The target was a T9SS type A sorting domain-containing protein from an unclassified Flavobacterium.

Target sequence: MVPNPVQTTLSLFLSKAEPKQMIIYNASGQIVFKGDYQNSIDVSVWASGLYFIQVETNGIVLNAKFVKK

Starting minibinder: SPARRRRYGNPAFALINAGGQYNYALFESDEPATREEYEEALRELRELARNHPEARDVIMEAIREVEEALREVEEEEAQ

Backbone model:
């Protein structure tokens, strides 16, 4: 019944940004990651669905959204 | 939408790799990107596509999206 595990990795590439903090939350608005910027996060255990990323840089917030399958 | 804005200031993107199945996301900010910033983003994306053949198709999709945004900037500058 349990499907084969699929490792899922989120990798971030930020040109000229000075990333400091990041937050990721799911479609319900729940925070699933909050902390110092990481350019790679293992998201394998996160539920499938839509996620939102905010990366705080030096005075600018960068936003993206992605779907985890 | 007449008021839609897509901003790629300090161009940035993400790759999501699910067991070798790739997807991407482009970051946006409130600051408008310049022509030079879009061109730099394209150079970086093209280098990544060369260095990551396993994700090349998905990175090429991101490139097309940034090229479209650059074309919109060029159209605005021509006015």
């Amino acid at each position: 019944m349990v499907p084969n595990p699929v490792q899922t990795t989120l990798s971030l590439f930020l040109s000229k940004a000075e990333p400091k903090q990041m937050i990721i939350y799911n479609a319900s608005g729940q925070i699933v990651f909050k902390g110092d910027y990481q350019n790679s996060i293992d998201v394998s255990v996160w539920a499938s669905g839509l996620y939102f990323i905010q990366v705080e840089t030096n005075g600018i917030v960068l936003n993206a959204k992605f779907v985890k399958k | 939408s007449p008021a839609r804005r897509r901003r790629y200031g300090n161009p940035a993107f993400a790759l999501i790799n699910a067991g070798g199945q790739y997807n991407y996301a482009l970051f946006e900010s409130d600051e408008p990107a310049t022509r030079e910033e879009y061109e730099e983003a394209l150079r970086e994306l093209r280098e990544l596509a060369r260095n990551h053949p396993e994700a090349r198709d998905v990175i090429m999709e991101a490139i097309r999206e940034v090229e479209e945004a650059l074309r919109e900037v060029e159209e605005e500058e021509a006015q």

All structures, and every effect of a change on binding, were computed rather than measured.

## Step 1: P11L, F27L and A41M

Phe27, on the binder's second strand, lay against target Leu12, Leu14, Ile53, Val55, Leu62, Asn63 and Ala64. Binder Pro11, on the first strand, grazed target Phe13, Leu14 and Ser15, while binder Ala41, on the first helix, made no lasting contact.

The variant showed better predicted binding and became the baseline. Leu27 kept most of its hydrophobic patch, giving up target Leu14 and Ile53. Leu11 only brushed target Ser15, and Met41 stayed clear. A smaller aliphatic residue may have suited the patch, but no single change could be credited.

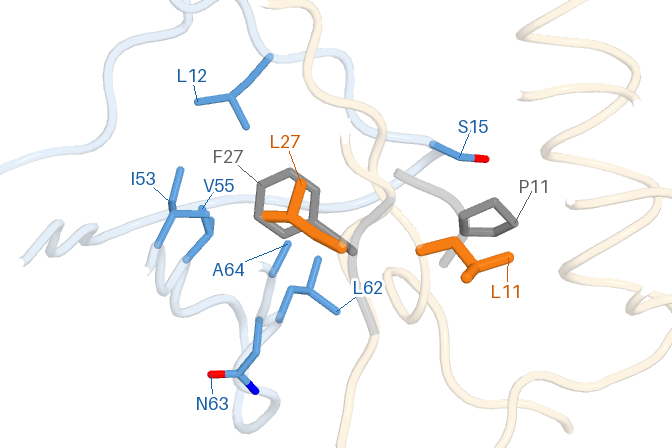
F27L and P11L, with old side chains gray, new ones orange, and target residues including Leu12, Ser15 and Leu62 blue. Here and below, any dashes link polar atoms that lie close in one sampled model; the text counts only contacts that most of the models share.

## Step 2: A12G

Ala12, on the binder's first strand, lightly touched target Phe13, Leu14 and Leu62. A12G was expected to raise affinity and was carried forward. Gly12 still grazed the first two, and binder Glu44 regained contact with target Ser15, though some packing elsewhere was lost. Removing the methyl group may have let the strand settle differently.

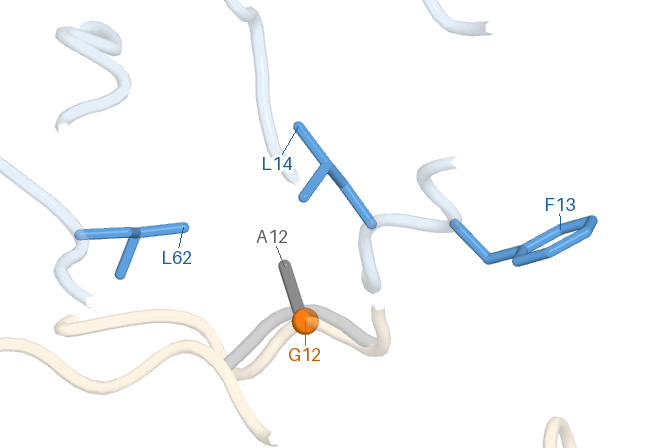
A12G beside target Phe13, Leu14 and Leu62.

## Step 3: N10Y, I16A and N17F

Along the binder's first strand, Asn10 rested on target Ala17 and Leu62, Ile16 sat against target Leu10 and Phe66, and Asn17 shared a backbone hydrogen bond with target Thr9.

By the model's reckoning, the variant was a much weaker binder than the baseline. Tyr10 had no stable partner, Ala16 lost target Leu10, and Phe17 kept the backbone bond while reaching target Pro3. Binder Gly19 lost its backbone bond to target Gln7. A loosened strand end was a plausible cause, although the changes were not separated.

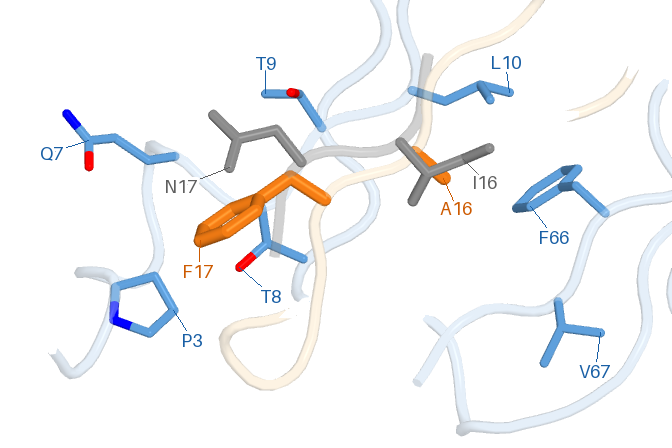
N17F and I16A near target Pro3, Thr9, Leu10 and Phe66.

## Step 4: R6S, L15F and A18S

Binder Arg6 sat in a loop without a lasting contact. On the first strand, Leu15 paired its backbone with target Ser11, and Ala18 leaned on target Thr8.

The variant's affinity was estimated to be far below the baseline's. Ser6 stayed unengaged, Phe15 added packing against target Ser11, and Ser18 added a hydrogen bond to target Thr8. These added contacts did not explain the drop.

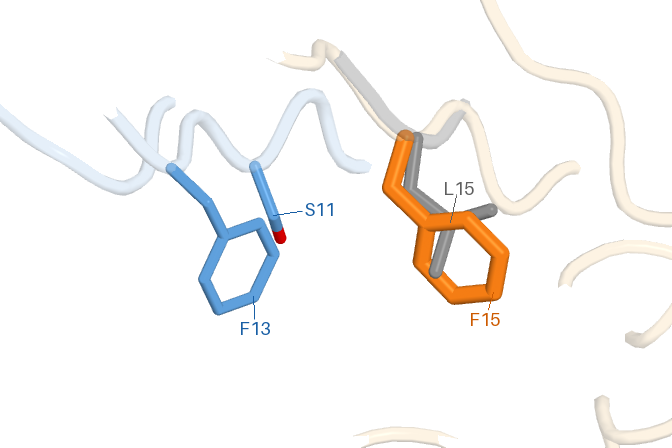
L15F beside target Ser11 and Phe13.

## Step 5: L26P

Leu26, on the binder's second strand, only skimmed target Asn63 and Ala64. The L26P variant showed much poorer predicted binding. Pro26 made the same light contacts, while others shifted around target Ser15 and Lys16. Proline lacks an amide hydrogen and restricts the backbone, so it probably disturbed the binder's own sheet.

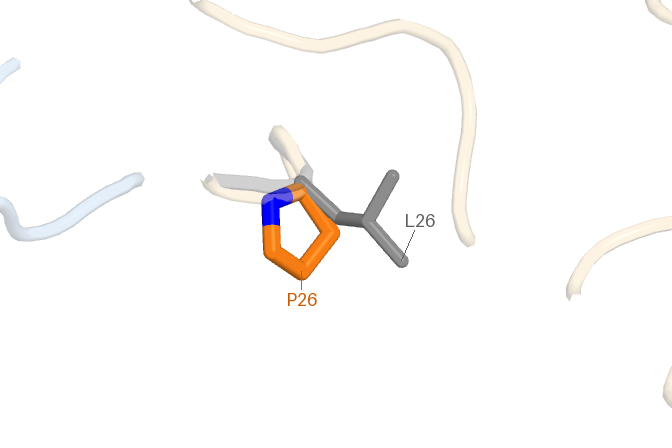
L26P, with no target residue near enough to draw.

## Step 6: N17P

Binder Asn17 was hydrogen-bonded to target Thr9, backbone to backbone. N17P was expected to lower affinity sharply. Pro17 lay against target Gln7, Thr8 and Thr9, but the bond disappeared, as did the one between binder Gly19 and target Gln7. Packing apparently could not replace strand pairing.

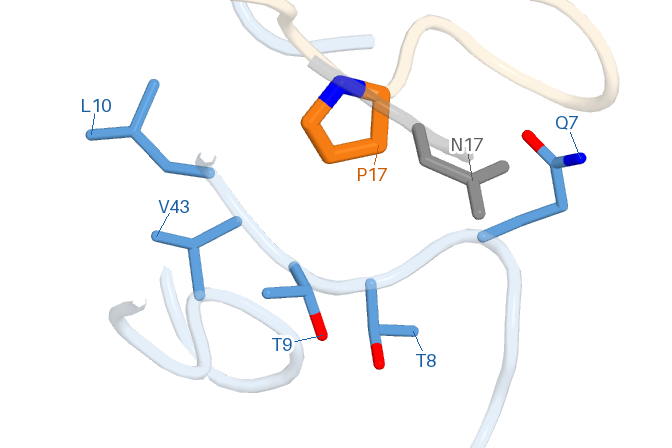
N17P near target Gln7, Thr8 and Thr9.

## Step 7: G9V, G19N and L27W

Gly9, on the binder's first strand, brushed target Ile60 and Leu62. Binder Gly19, in the following loop, bonded to the backbone of target Gln7, and binder Leu27 nestled among target Leu12, Leu62 and Ala64.

The model rated the variant a far weaker binder than the baseline. It could not be placed reliably, so its contacts were unknown. Tryptophan may have crowded the patch, or either glycine may have been needed for its flexibility.

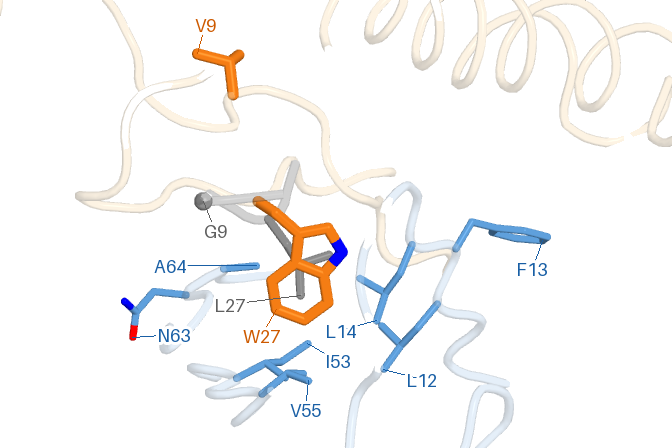
L27W and G9V, with target residues including Leu12, Leu14, Val55 and Ala64.

## Step 8: G9L, I16D and L48A

Binder Gly9 lay near target Ile60 and Leu62, and binder Ile16 covered target Leu10 and Phe66. Leu48, on the binder's first helix, met target Phe13.

Estimated affinity fell far below the baseline's, and no dependable binding arrangement emerged. A charged aspartate facing two hydrophobic residues was a likely liability, though either other change could have contributed.

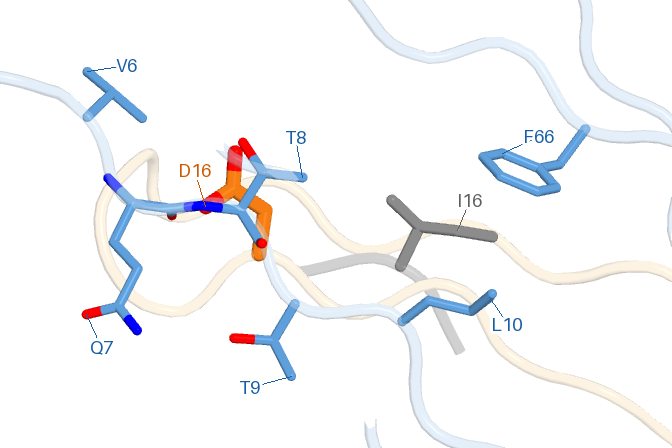
I16D, laid onto the earlier design's pose, near target Leu10 and Phe66.

## Step 9: G9F, I16A and N17L

In the baseline, Gly9 grazed target Ile60 and Leu62, Ile16 engaged target Leu10 and Phe66, and Asn17 paired with target Thr9. The variant showed much poorer computed binding, and its position on the target was uncertain. Added bulk at binder position 9 or lost bulk at 16 might have been responsible, but neither was tested alone.

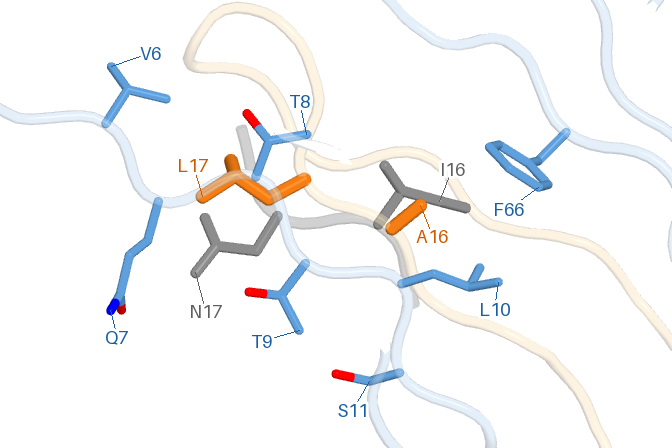
I16A and N17L near target Thr9, Leu10 and Phe66.

## Step 10: F13Q

Phe13, on the binder's first strand, met the target's own Phe13 through both packing and a backbone hydrogen bond. F13Q was expected to reduce affinity greatly, and the model found no convincing complex. Because glutamine can make the same backbone bond, the loss pointed to the aromatic ring as an anchor.

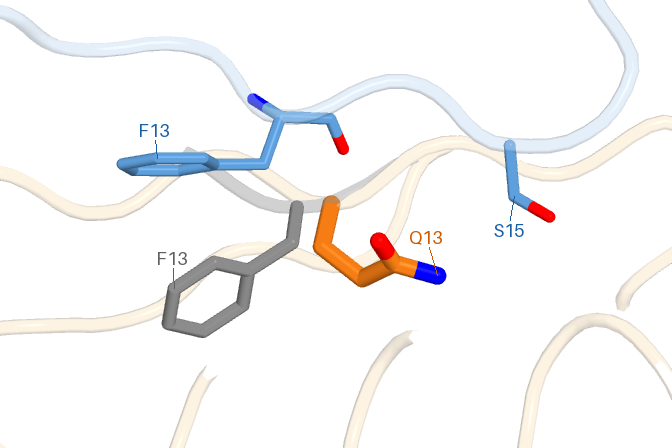
F13Q beside target Phe13 and Ser15.

## Step 11: L15Y

Binder Leu15 formed a backbone hydrogen bond with target Ser11. By the model's reckoning, L15Y bound far more weakly than the baseline. Tyr15 kept the bond and also pressed against target Ser11 and Phe13, so the contacts gave no clear reason. Together with step 4, this suggested that aromatic rings fitted the position poorly.

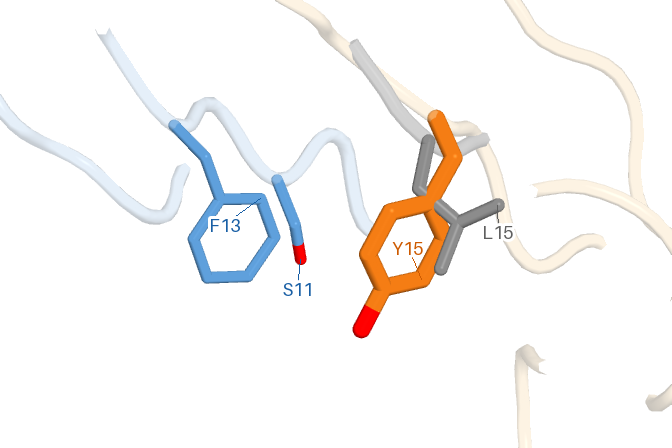
L15Y beside target Ser11 and Phe13.

## Step 12: I16A, E44D and R56Y

Binder Ile16 contacted target Leu10 and Phe66. On the binder's helices, Glu44 touched target Ser15, and Arg56 had no regular partner.

The variant's affinity was estimated to be much lower than the baseline's, and its placement was unresolved. Every variant carrying I16A had fared badly, which implicated lost hydrophobic packing without proving it.

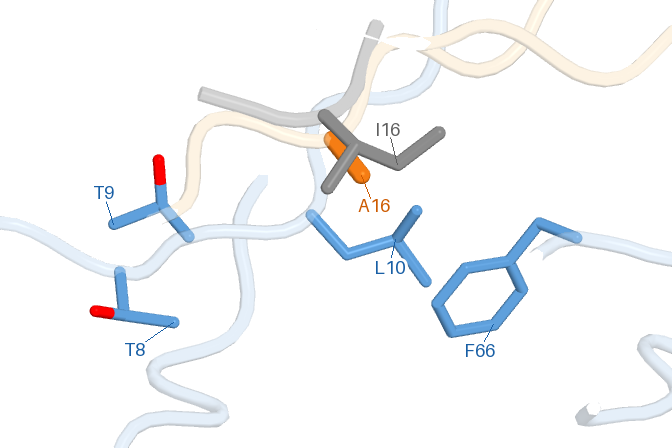
I16A near target Thr8, Thr9, Leu10 and Phe66.

## Step 13: N10I

Binder Asn10 lay against target Ala17 and Leu62. The N10I variant showed better predicted binding and became the baseline. Ile10 itself made no persistent contact. Instead, binder Leu11 reached target Leu62, and binder Leu27 traded target Leu12 and Ala64 for Leu14. The benefit was probably indirect, perhaps from isoleucine's preference for strand geometry.

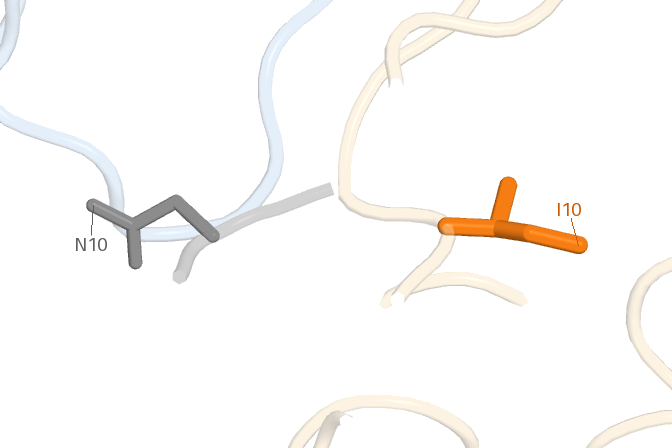
N10I, with the old binder laid onto the new pose and no target residue near enough to draw.

## Step 14: E28K

Glu28, on the binder's second strand, paired with the backbone of target Asn63. E28K was expected to leave affinity about intact and was not adopted. Lys28 kept the bond, suggesting that the backbone mattered more here than the charge.

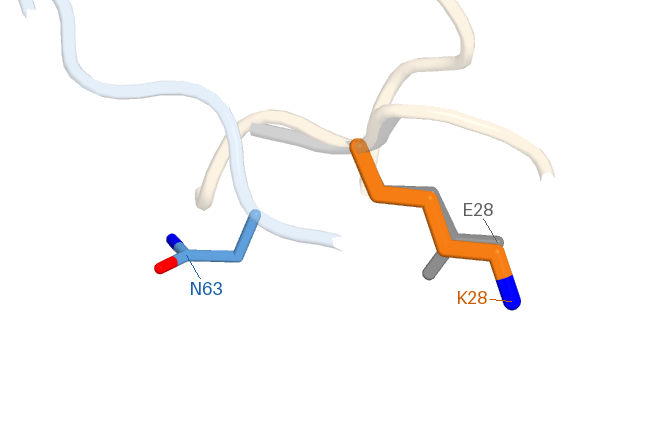
E28K beside target Asn63.

## Step 15: L27I

Binder Leu27 now rested on target Leu14 and Leu62. The model judged L27I about as good a binder as the baseline, and leucine was retained. Ile27 kept both contacts and added target Leu12 and Ala64. The patch seemed to accept either aliphatic shape, with no evident reward for the wider contact.

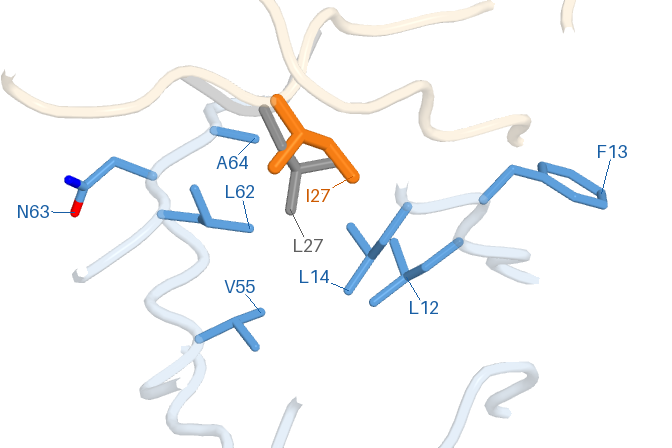
L27I among target Leu12, Leu14, Leu62 and Ala64.

## Step 16: L26I

Binder Leu26 made only glancing contact with target Asn63 and Ala64. The L26I variant's affinity was estimated to be lower than the baseline's. Ile26 touched the same residues, while binder Leu27 shifted from target Leu14 to Leu12 and Ala64. As with proline, the cost may have arisen within the binder, since the position's own contacts were unchanged.

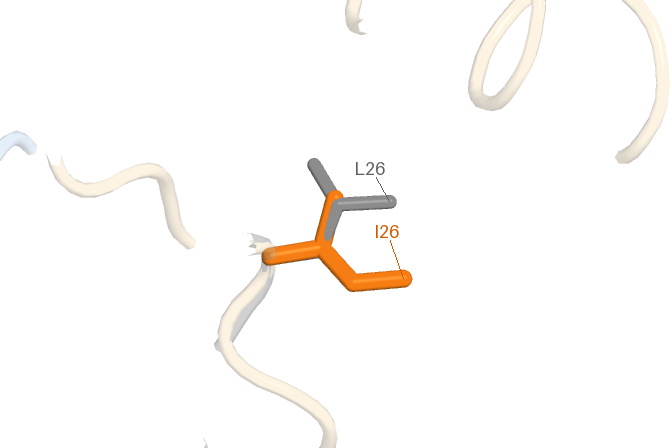
L26I, with no target residue close enough to show.

## Step 17: L27Y

Binder Leu27 sat against target Leu14 and Leu62. The L27Y variant showed far poorer predicted binding. The binder adopted a different pose, with Tyr27 against target Ala17, Ile60 and Leu62. The larger ring and its polar hydroxyl probably fitted the original hydrophobic patch badly.

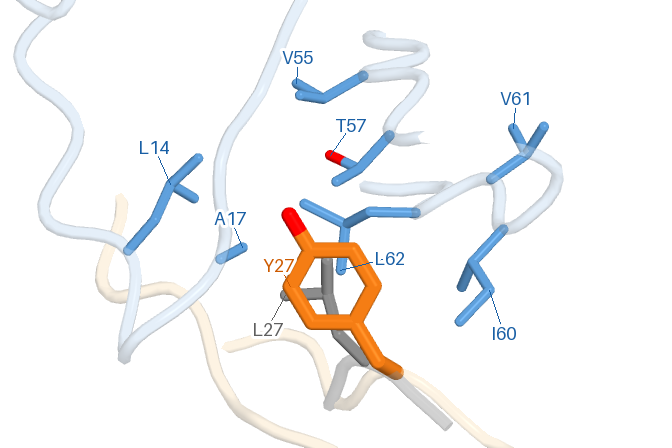
L27Y, with the old binder laid onto the new pose, near target Leu14, Ala17, Ile60 and Leu62.

## The resulting design and the target's preferences

The best design came from step 13 and carried N10I, P11L, A12G, F27L and A41M. It was predicted to bind far better than the start, with a confidently modelled interface.

Final sequence: SPARRRRYGILGFALINAGGQYNYALLESDEPATREEYEEMLRELRELARNHPEARDVIMEAIREVEEALREVEEEEAQ

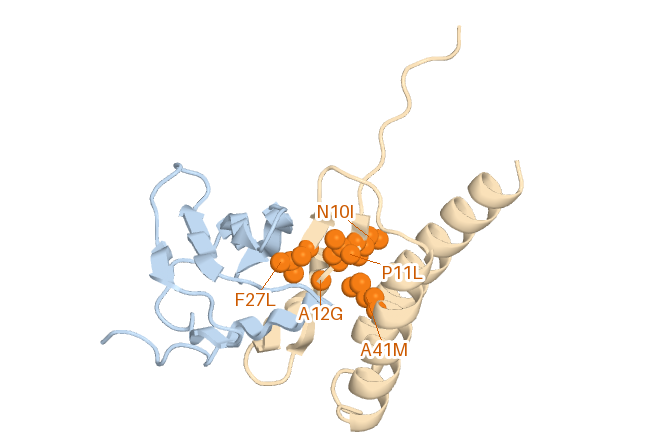
The final complex, with the target pale blue, the binder pale orange, and side chains that differ from the start as orange spheres.

The predictions favored a binder that paired with the target's strands. Binder Leu11, Phe13, Leu15, Asn17 and Gly19 made backbone hydrogen bonds to target Ser15, Phe13, Ser11, Thr9 and Gln7, respectively. Binder position 28 paired with target Asn63 and tolerated either charge.

Around that framework, they favored an aromatic ring at binder position 13 against target Phe13, and leucine or isoleucine at 27 against target Leu14 and Leu62. Isoleucine at 16, against target Leu10 and Phe66, also appeared important, though it was never changed alone. From the binder's first helix, Glu40 met target Lys16, Met41 and Glu44 met target Ser15, and Leu48 met target Phe13. Binder Ile10, Gly12 and Leu26 were preferred despite little direct contact.

The predictions argued against proline at binder positions 17 and 26, glutamine at 13, and bulky aromatics at 15 and 27. Less directly, from combined changes, they also discouraged a small or charged residue at 16 and replacing the glycines at 9 and 19.